Biochemist: The target is a SpoIIAA-like protein from Actinomycetes: MENWDQWPLLEVSDGDPASVTSALRSATERQTPFAAVVALTTSEPASRGQEARARVRMLMQIRPGLRRWCRGLAFVLEGDLPEKSLRSADKLWGCPTYTTRDLAQARDWARRALAEDA

The starting binder is a nanobody, numbered sequentially rather than by an antibody scheme: EVQLLESGGGEVQPGGSLRLSCAASGFVFDVNDMSWYRQAPGKQREWVSTIKSDGSTKYAESVKGRFTISRDNAKNTLYLQMSSLRAEDTAVYYCATRIDLFRSGLGNESVEYWGQGTLVTVKP

Structure prediction before any mutation:
Amino acid sequence: MENWDQWPLLEVSDGDPASVTSALRSATERQTPFAAVVALTTSEPASRGQEARARVRMLMQIRPGLRRWCRGLAFVLEGDLPEKSLRSADKLWGCPTYTTRDLAQARDWARRALAEDA
Amino acid sequence: EVQLLESGGGEVQPGGSLRLSCAASGFVFDVNDMSWYRQAPGKQREWVSTIKSDGSTKYAESVKGRFTISRDNAKNTLYLQMSSLRAEDTAVYYCATRIDLFRSGLGNESVEYWGQGTLVTVKP
């Protein structure tokens, strides 16, 4: 589910990787600074090969727009934290990232990221 | 589009050396682990070496002490320095990576990509 009512703060609560990248693509196409909060689970099923390759292509296509327009991308996890370090997330997404279990913290962080750009 | 392009293969005498390169494009190179594999005629493809995004390395037992994997993140290039080459090292060598789609908790999804290979022949 995409919530644009608080734009330039976008909220995505679907947890589906394809929906997240589609929503972020739509946000970058507005060509104006924004931040996003994405609510996820850590137990999402693995994608099939062709679908996963298409999502890699999508991420690489939107990454320049994220780098230019996304001031912060906050992830909300409802399960266990990832085994691996999140240190590379900024490089992967091309924008500042934040991860928490608390939706209110994610929203506050994202709003601060927008305000600090001003 | 992810592309991996190997080069540096050729013919060499036993005990000789070669340096393989893999030019990478279409993904964020420095956040991904990079690997070399090889396939000898009539055999299954086998893992040779991996260099992780943090720079740590692993090697198959058959190549330890003779092969050195390295990467140059500024040039998006993976290397394999091969020395003390033996006849059993004759194979097509492949550059490979696994791309994790969402590292920030979106799921554990990965896609494997492979180069076209470069032939290394160690003459008897």

Structural biologist: All the structures and binding outcomes here are computed predictions, not measurements.

Biochemist: Round one makes the binder swaps V28->S, I99->N and S104->L. V28 rests against target M60 and R63, I99 meets target V56, and S104 grazes target F75, L77 and T99. Is the set predicted to be harmful or helpful?

Structural biologist: Very harmful, apparently. The variant cannot be placed reliably on the target. Losing two hydrophobic contacts may be responsible, but the swaps cannot be separated. The start remains the running best.

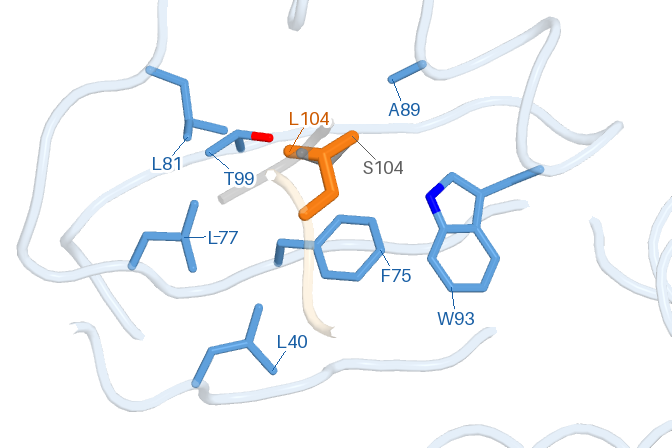
S104->L near target F75, L77 and T99, with the old side chain gray, the new one orange and target residues blue. Only one of the repeated predictions is pictured each time, with dashes for its possible hydrogen bonds; a bond that most other predictions lack is treated as absent in the text.

Biochemist: Next come L101->I, S104->G and E112->R. L101 contacts target R55 and V56, S104 has those same glancing contacts, and E112's backbone hydrogen-bonds to target R53. In the model, do these tighten or loosen the complex?

Structural biologist: Neither; it fares about the same, so the start stays. The pose shifts, I101 keeps only target V56, and binder D33 gains a salt bridge to target K84. R112 retains the backbone bond, which presumably needs no particular side chain.

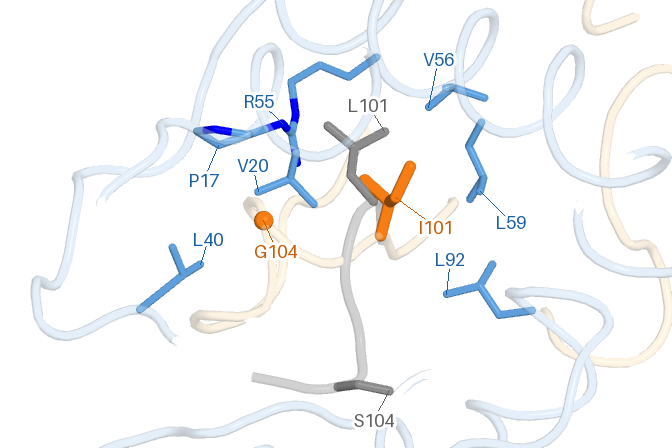
L101->I and S104->G near target P17, L40, R55 and V56.

Biochemist: Take G26->T, D30->L and L101->W. G26 brushes target M60, D30 forms a salt bridge with target K91, and L101 lies against target R55 and V56. Is this variant expected to bind worse?

Structural biologist: Yes, worse, and it is dropped. With no dependable pose, I can only suspect the lost charge or tryptophan's bulk.

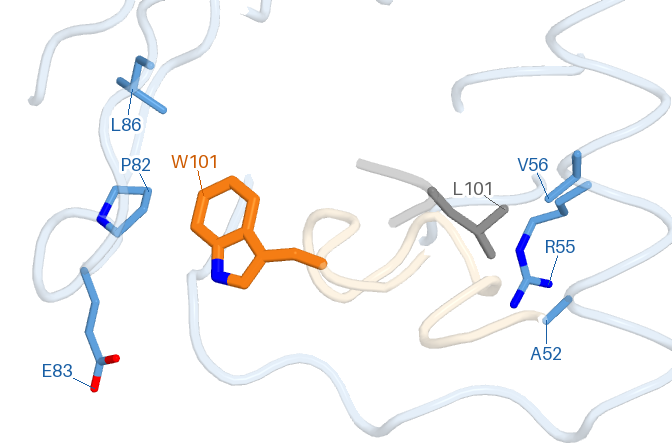
L101->W laid onto the earlier pose, near target A52, R55 and V56.

Biochemist: Round four pairs S104->L with E109->D. S104 hardly engages the target, while E109 hydrogen-bonds to target S47 and forms a salt bridge with target R55. Would the pair help or hurt the modelled interaction?

Structural biologist: Help, making this the running best. In a shifted pose, D109 meets target A46, L104 skims target W93, and binder L106 gains a backbone hydrogen bond to target R55, while binder L101 leaves target V56. These contacts don't clearly explain the gain.

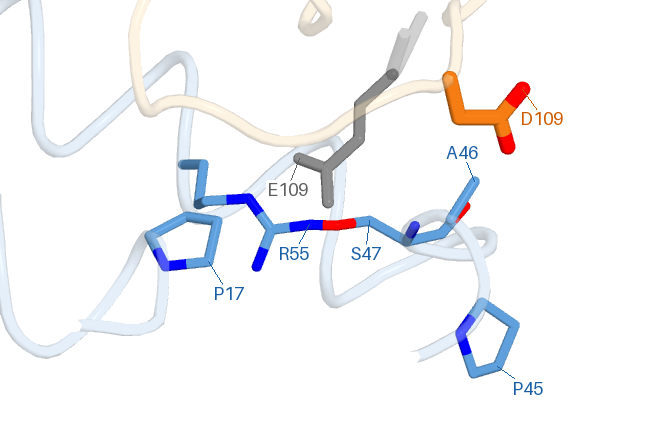
E109->D near target A46, S47 and R55.

Biochemist: Now G105->F and D109->E. G105 only grazes target P17 and L40, and D109 touches target A46. Are they favourable or unfavourable for predicted binding?

Structural biologist: Favourable, and both carry forward. F105 nestles against target L40, F75, L77 and T99, E109 meets target S47, and binder V31 picks up target L92. The ring plausibly covers a hydrophobic patch that glycine cannot, though the glutamate may contribute.

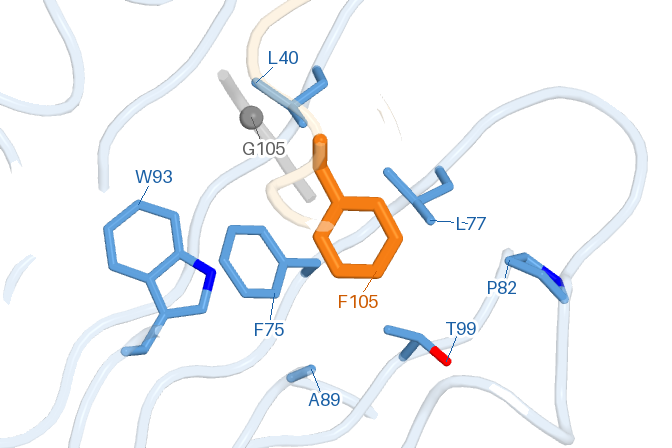
G105->F near target L40, F75, L77 and T99.

Biochemist: Round six brings L106->Y, N108->H and Y113->Q. L106 contacts target P17, T21 and W93 besides its backbone bond, N108 has no steady partner, and Y113 leans on target R53. Harmful or helpful in the prediction?

Structural biologist: Helpful, apparently, giving a new running best. The pose moves: Y106 meets target T42, H108 brushes target A46 and S47, and Q113 hydrogen-bonds to target R53. Binder F105 gains target W93, although some hydrophobic contacts elsewhere disappear. Glutamine's amide suits arginine's hydrogen-bond donors, which may be part of the benefit.

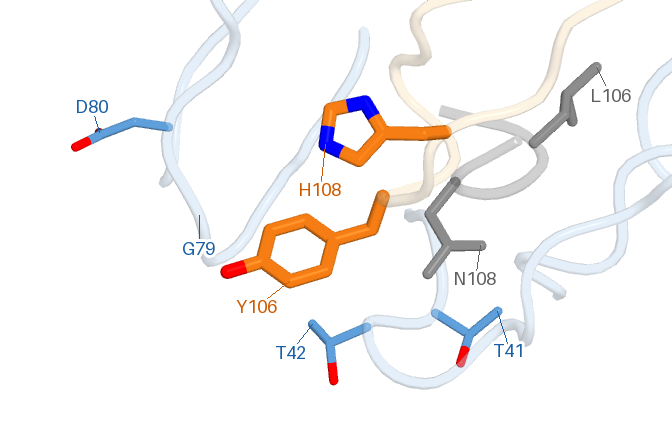
L106->Y and N108->H near target T41 and T42, with the old binder laid onto the new pose.

Biochemist: Then F102->L, L104->S and Y106->L. Here F102 just reaches target S85, L104 contacts target F75 and L81, and Y106 sits against target T42. Does the modelled complex tighten or loosen?

Structural biologist: It tightens, and this becomes the running best. L102 lies against target R55 and W93, L106 against target P17 and W93, and S104 hydrogen-bonds to target S85. Binder V31 regains target L92. The likely benefit is collective, with two leucines around the tryptophan and serine finding a polar partner.

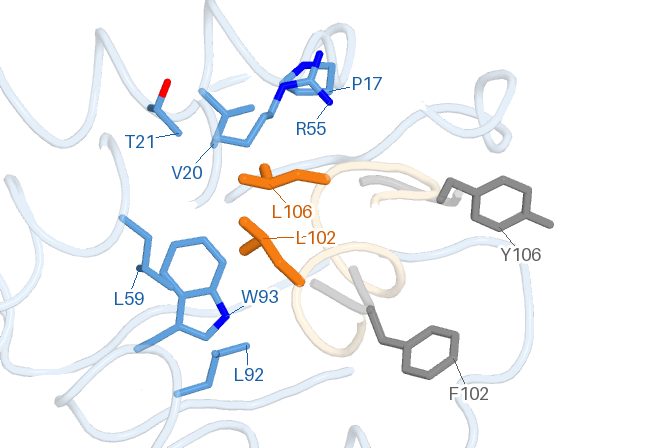
Y106->L and F102->L near target P17, R55 and W93, with the old binder laid onto the new pose.

Biochemist: Round eight tries S104->I and Q113->Y, at residues that hydrogen-bond to target S85 and R53 respectively. Is the variant predicted to bind worse?

Structural biologist: Yes, worse, so neither is kept. I104 reaches target L59, L92 and W93, and Y113 rests on target R53. But the binder shifts, separating its F105 from target W93 and its D33 from target K84. The new packing seemingly fails to repay those losses and the missing hydrogen bonds.

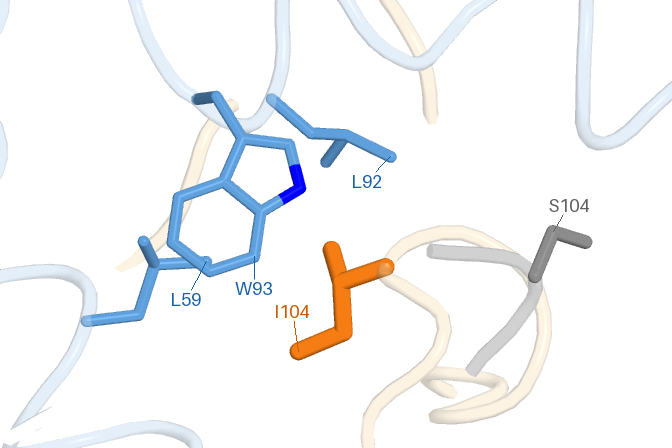
S104->I near target L59, L92 and W93, with the old binder laid onto the new pose.

Biochemist: What about S104->D with S110->E? S104 bonds to target S85, and S110 lightly touches target S47 and A52. Would they help or hurt in the model?

Structural biologist: Neither, really, and the running best stands. D104 keeps the hydrogen bond and also contacts target L81 and P82, while E110 stays peripheral. Aspartate can probably take over serine's polar role.

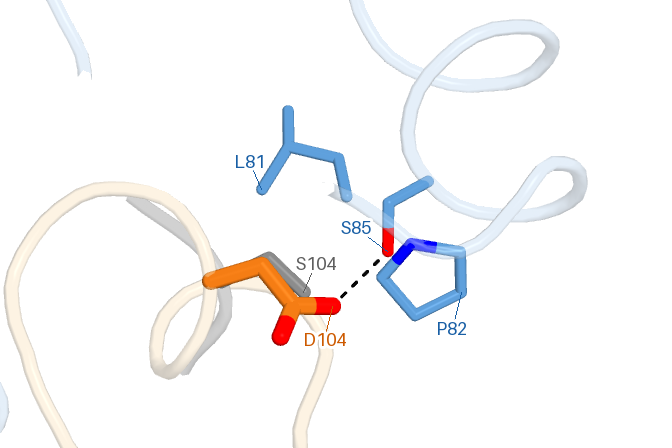
S104->D near target L81, P82 and S85.

Biochemist: Round ten has F105->W, H108->S and Q113->W. F105 sits among target F75, L81, A89, L92 and W93, H108 contacts target A46, and Q113 bonds to target R53. Is the prediction favourable or unfavourable?

Structural biologist: Strongly unfavourable, so they are discarded. W105 touches target L40, F75 and W93, S108 makes only faint contacts, and W113 lies on target R53 and V56 without the hydrogen bond. Binder V28 and V31 both lose target L92. The larger rings may disturb the fit around that leucine.

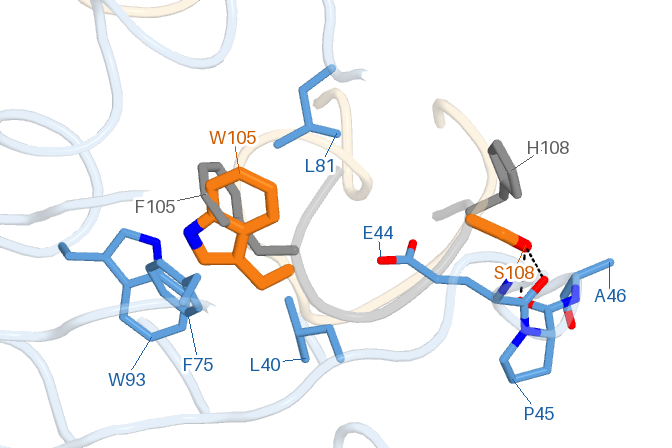
F105->W and H108->S near target L40, A46, F75 and W93.

Biochemist: Consider V28->H and F105->L. V28 now contacts target R63 and L92, and F105 occupies the patch around target F75 and W93. Harmful or helpful for computed binding?

Structural biologist: Very harmful, apparently, and neither stays. No trustworthy pose emerges. Leucine may underfill the patch, or histidine may suit valine's nonpolar contact poorly.

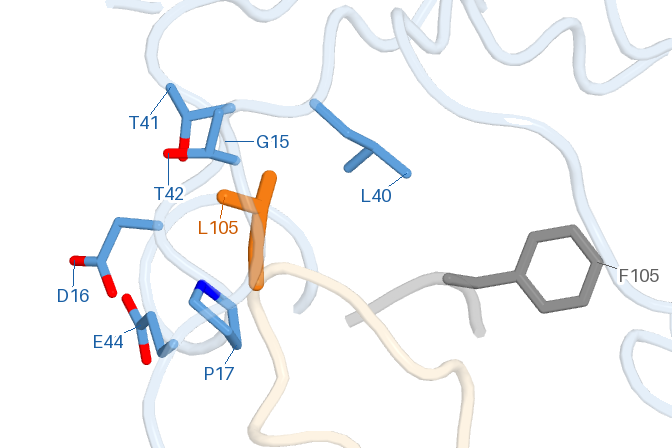
F105->L laid onto the earlier pose, near target P17, L40 and T42.

Biochemist: Round twelve makes V31->Q and D33->Q in CDR1. V31 lies against target S88, K91 and L92, and D33 pairs with target K84. Do they tighten or loosen the predicted complex?

Structural biologist: They loosen it greatly and are dropped. The binder's placement is uncertain, but neutral glutamine cannot form aspartate's salt bridge and is more polar than valine, so either swap could matter.

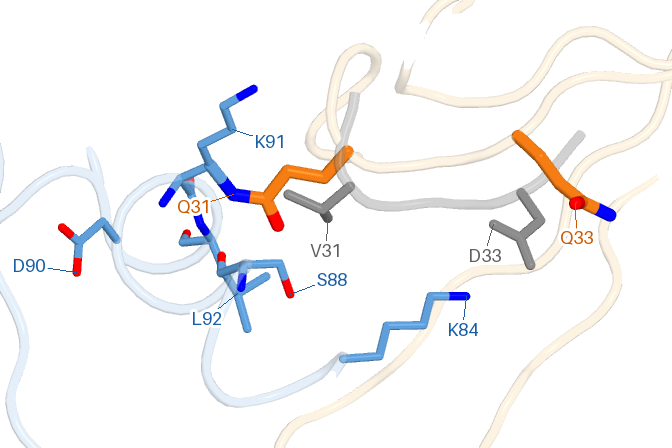
V31->Q and D33->Q near target K84, S88, K91 and L92.

Biochemist: And V31->D with L106->K? V31 has those same partners, and L106 contacts target P17 and W93. Is this variant expected to bind worse?

Structural biologist: Yes, far worse, with no reliable pose, so the running best holds. Both swaps put charges at largely nonpolar contacts, where shedding water is probably costly.

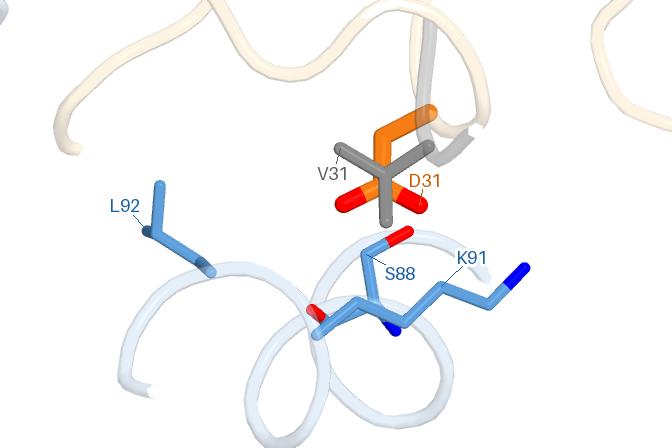
V31->D near target S88, K91 and L92.

Biochemist: Round fourteen combines D30->T and V31->W. D30 now only brushes target K91, while V31 rests on the target helix bearing S88, K91 and L92. Would they help or hurt the predicted interaction?

Structural biologist: Hurt, badly, and both are left behind. The model settles on no convincing arrangement. Tryptophan may be too large here, though the threonine could share the blame.

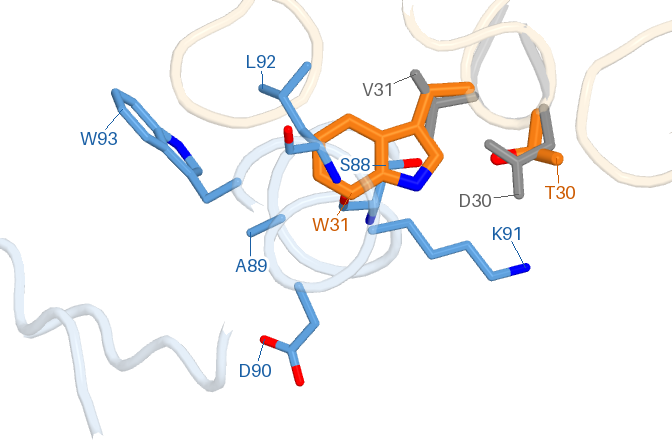
V31->W and D30->T laid onto the earlier pose, near target S88, K91 and L92.

Biochemist: Now V31->I and Q113->Y, with V31 against that helix and Q113 bonded to target R53. Favourable or unfavourable in the model?

Structural biologist: Unfavourable, so neither carries forward. I31 keeps target K91 and L92 but not S88, and Y113 touches target R53 without a hydrogen bond. The pose shifts, giving binder D30 a salt bridge to target K91 while binder D33 loses target K84 and binder F105 loses target W93. Round eight shows both losses too, which suggests the shared tyrosine without isolating it.

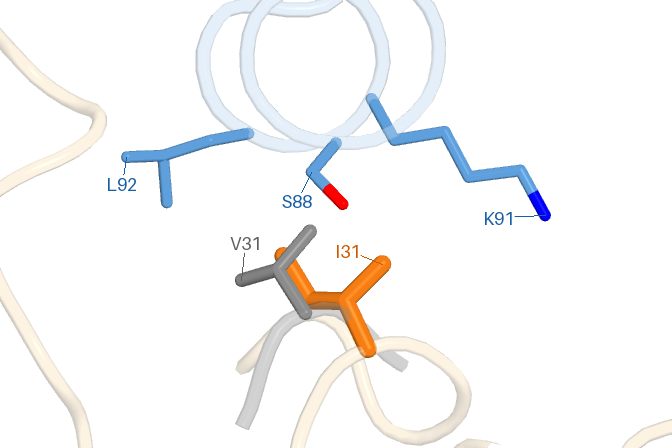
V31->I near target S88, K91 and L92.

Biochemist: Round sixteen is D33->L with S104->G. D33 has its salt bridge to target K84, and S104 its hydrogen bond to target S85. Is the pair predicted to be harmful or helpful?

Structural biologist: Harmful, apparently, and it is set aside. L33 finds no stable partner, G104 merely skims target L40 and L81, and binder V31 loses target L92. Removing the polar links is the likely cost.

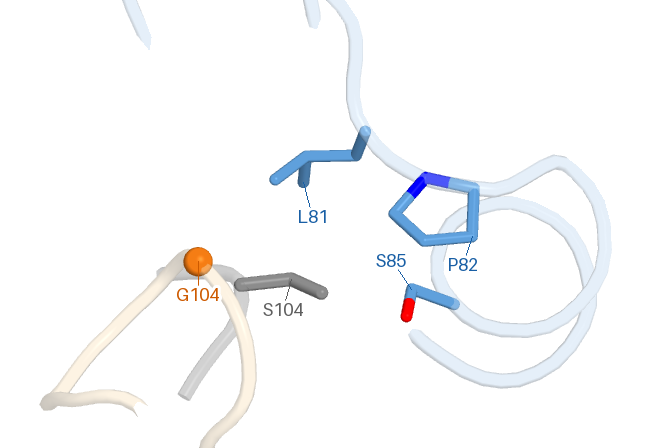
S104->G near target L81, P82 and S85.

Biochemist: Next are D30->T, L102->D and E109->L. D30 grazes target K91, L102 contacts target R55 and W93, and E109 forms a salt bridge with that arginine. Does the computed complex tighten or loosen?

Structural biologist: It loosens, leaving the running best unchanged. T30 still grazes the lysine, D102 has no lasting contact, and L109 touches target R55 without pairing charges. Binder L106 gains target L59, and binder S110 makes a backbone bond to target S47, but these seem not to offset the lost packing and salt bridge.

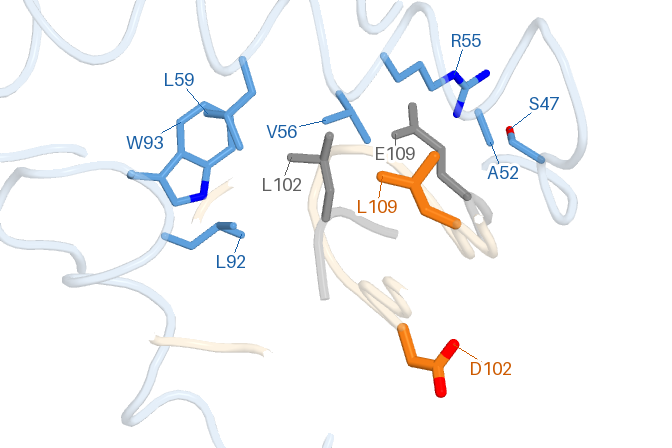
E109->L and L102->D near target S47, R55 and W93.

Biochemist: Round eighteen tries V31->Y and L106->W. V31 contacts target S88, K91 and L92, and L106 meets target P17 and W93. Is the variant predicted to bind worse?

Structural biologist: Yes, worse, and it is not kept. In a shifted pose, Y31 keeps target K91 and L92, W106 keeps only target P17, and binder D33 loses its salt bridge. The bigger rings may push the binder out of register.

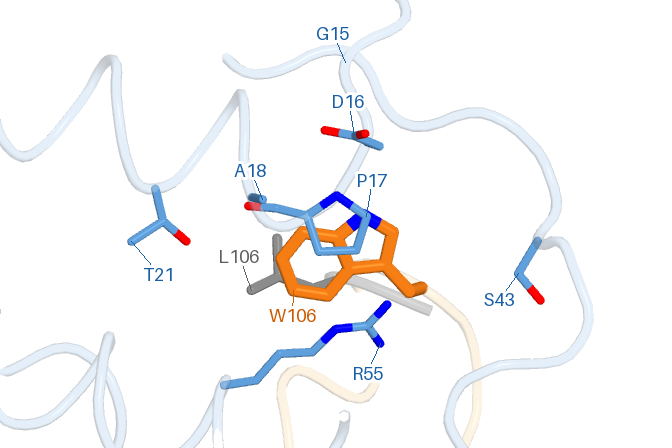
L106->W near target P17, T21 and R55.

Biochemist: Which design ranks best overall?

Structural biologist: The one from round seven, predicted to bind far better than the start, with a confidently modelled interface. Its net swaps are F102->L, G105->F, N108->H and Y113->Q: EVQLLESGGGEVQPGGSLRLSCAASGFVFDVNDMSWYRQAPGKQREWVSTIKSDGSTKYAESVKGRFTISRDNAKNTLYLQMSSLRAEDTAVYYCATRIDLLRSFLGHESVEQWGQGTLVTVKP

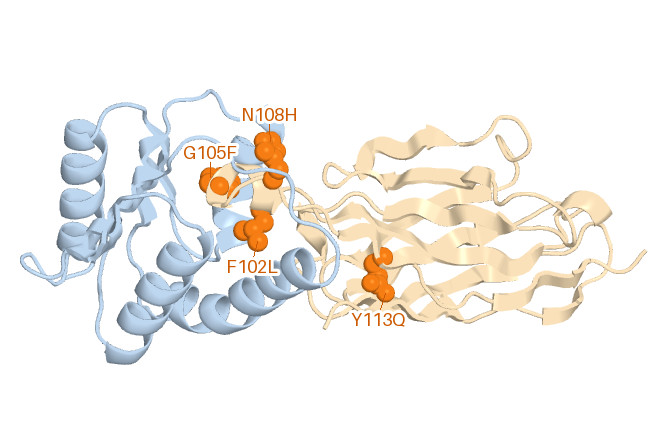
The whole final complex, with the target pale blue, the binder pale orange and side chains that differ from the start as orange spheres.

Biochemist: So what does this target want from a binder?

Structural biologist: The swaps all come in groups, so individual preferences are inferences. The predictions favour a hydrophobic CDR3 cluster around target W93: leucines at binder 102 and 106, and phenylalanine at 105, which also reaches target F75, L81, A89 and L92. In CDR1, they favour compact valines at 28 and 31 against target L92.

Around that core, they favour matched polar partners: binder D33 for target K84, binder E109 for target R55, serine or aspartate at binder 104 for target S85, and binder Q113 for target R53. That arginine also meets binder V111 and the backbone at 112, while binder H108 rests on target A46.

They disfavour variants that put charges at binder 31, 102 or 106, enlarge 31, replace the phenylalanine at 105 with leucine or tryptophan, or trade the polar links at 33, 104, 109 and 113 for hydrophobic bulk.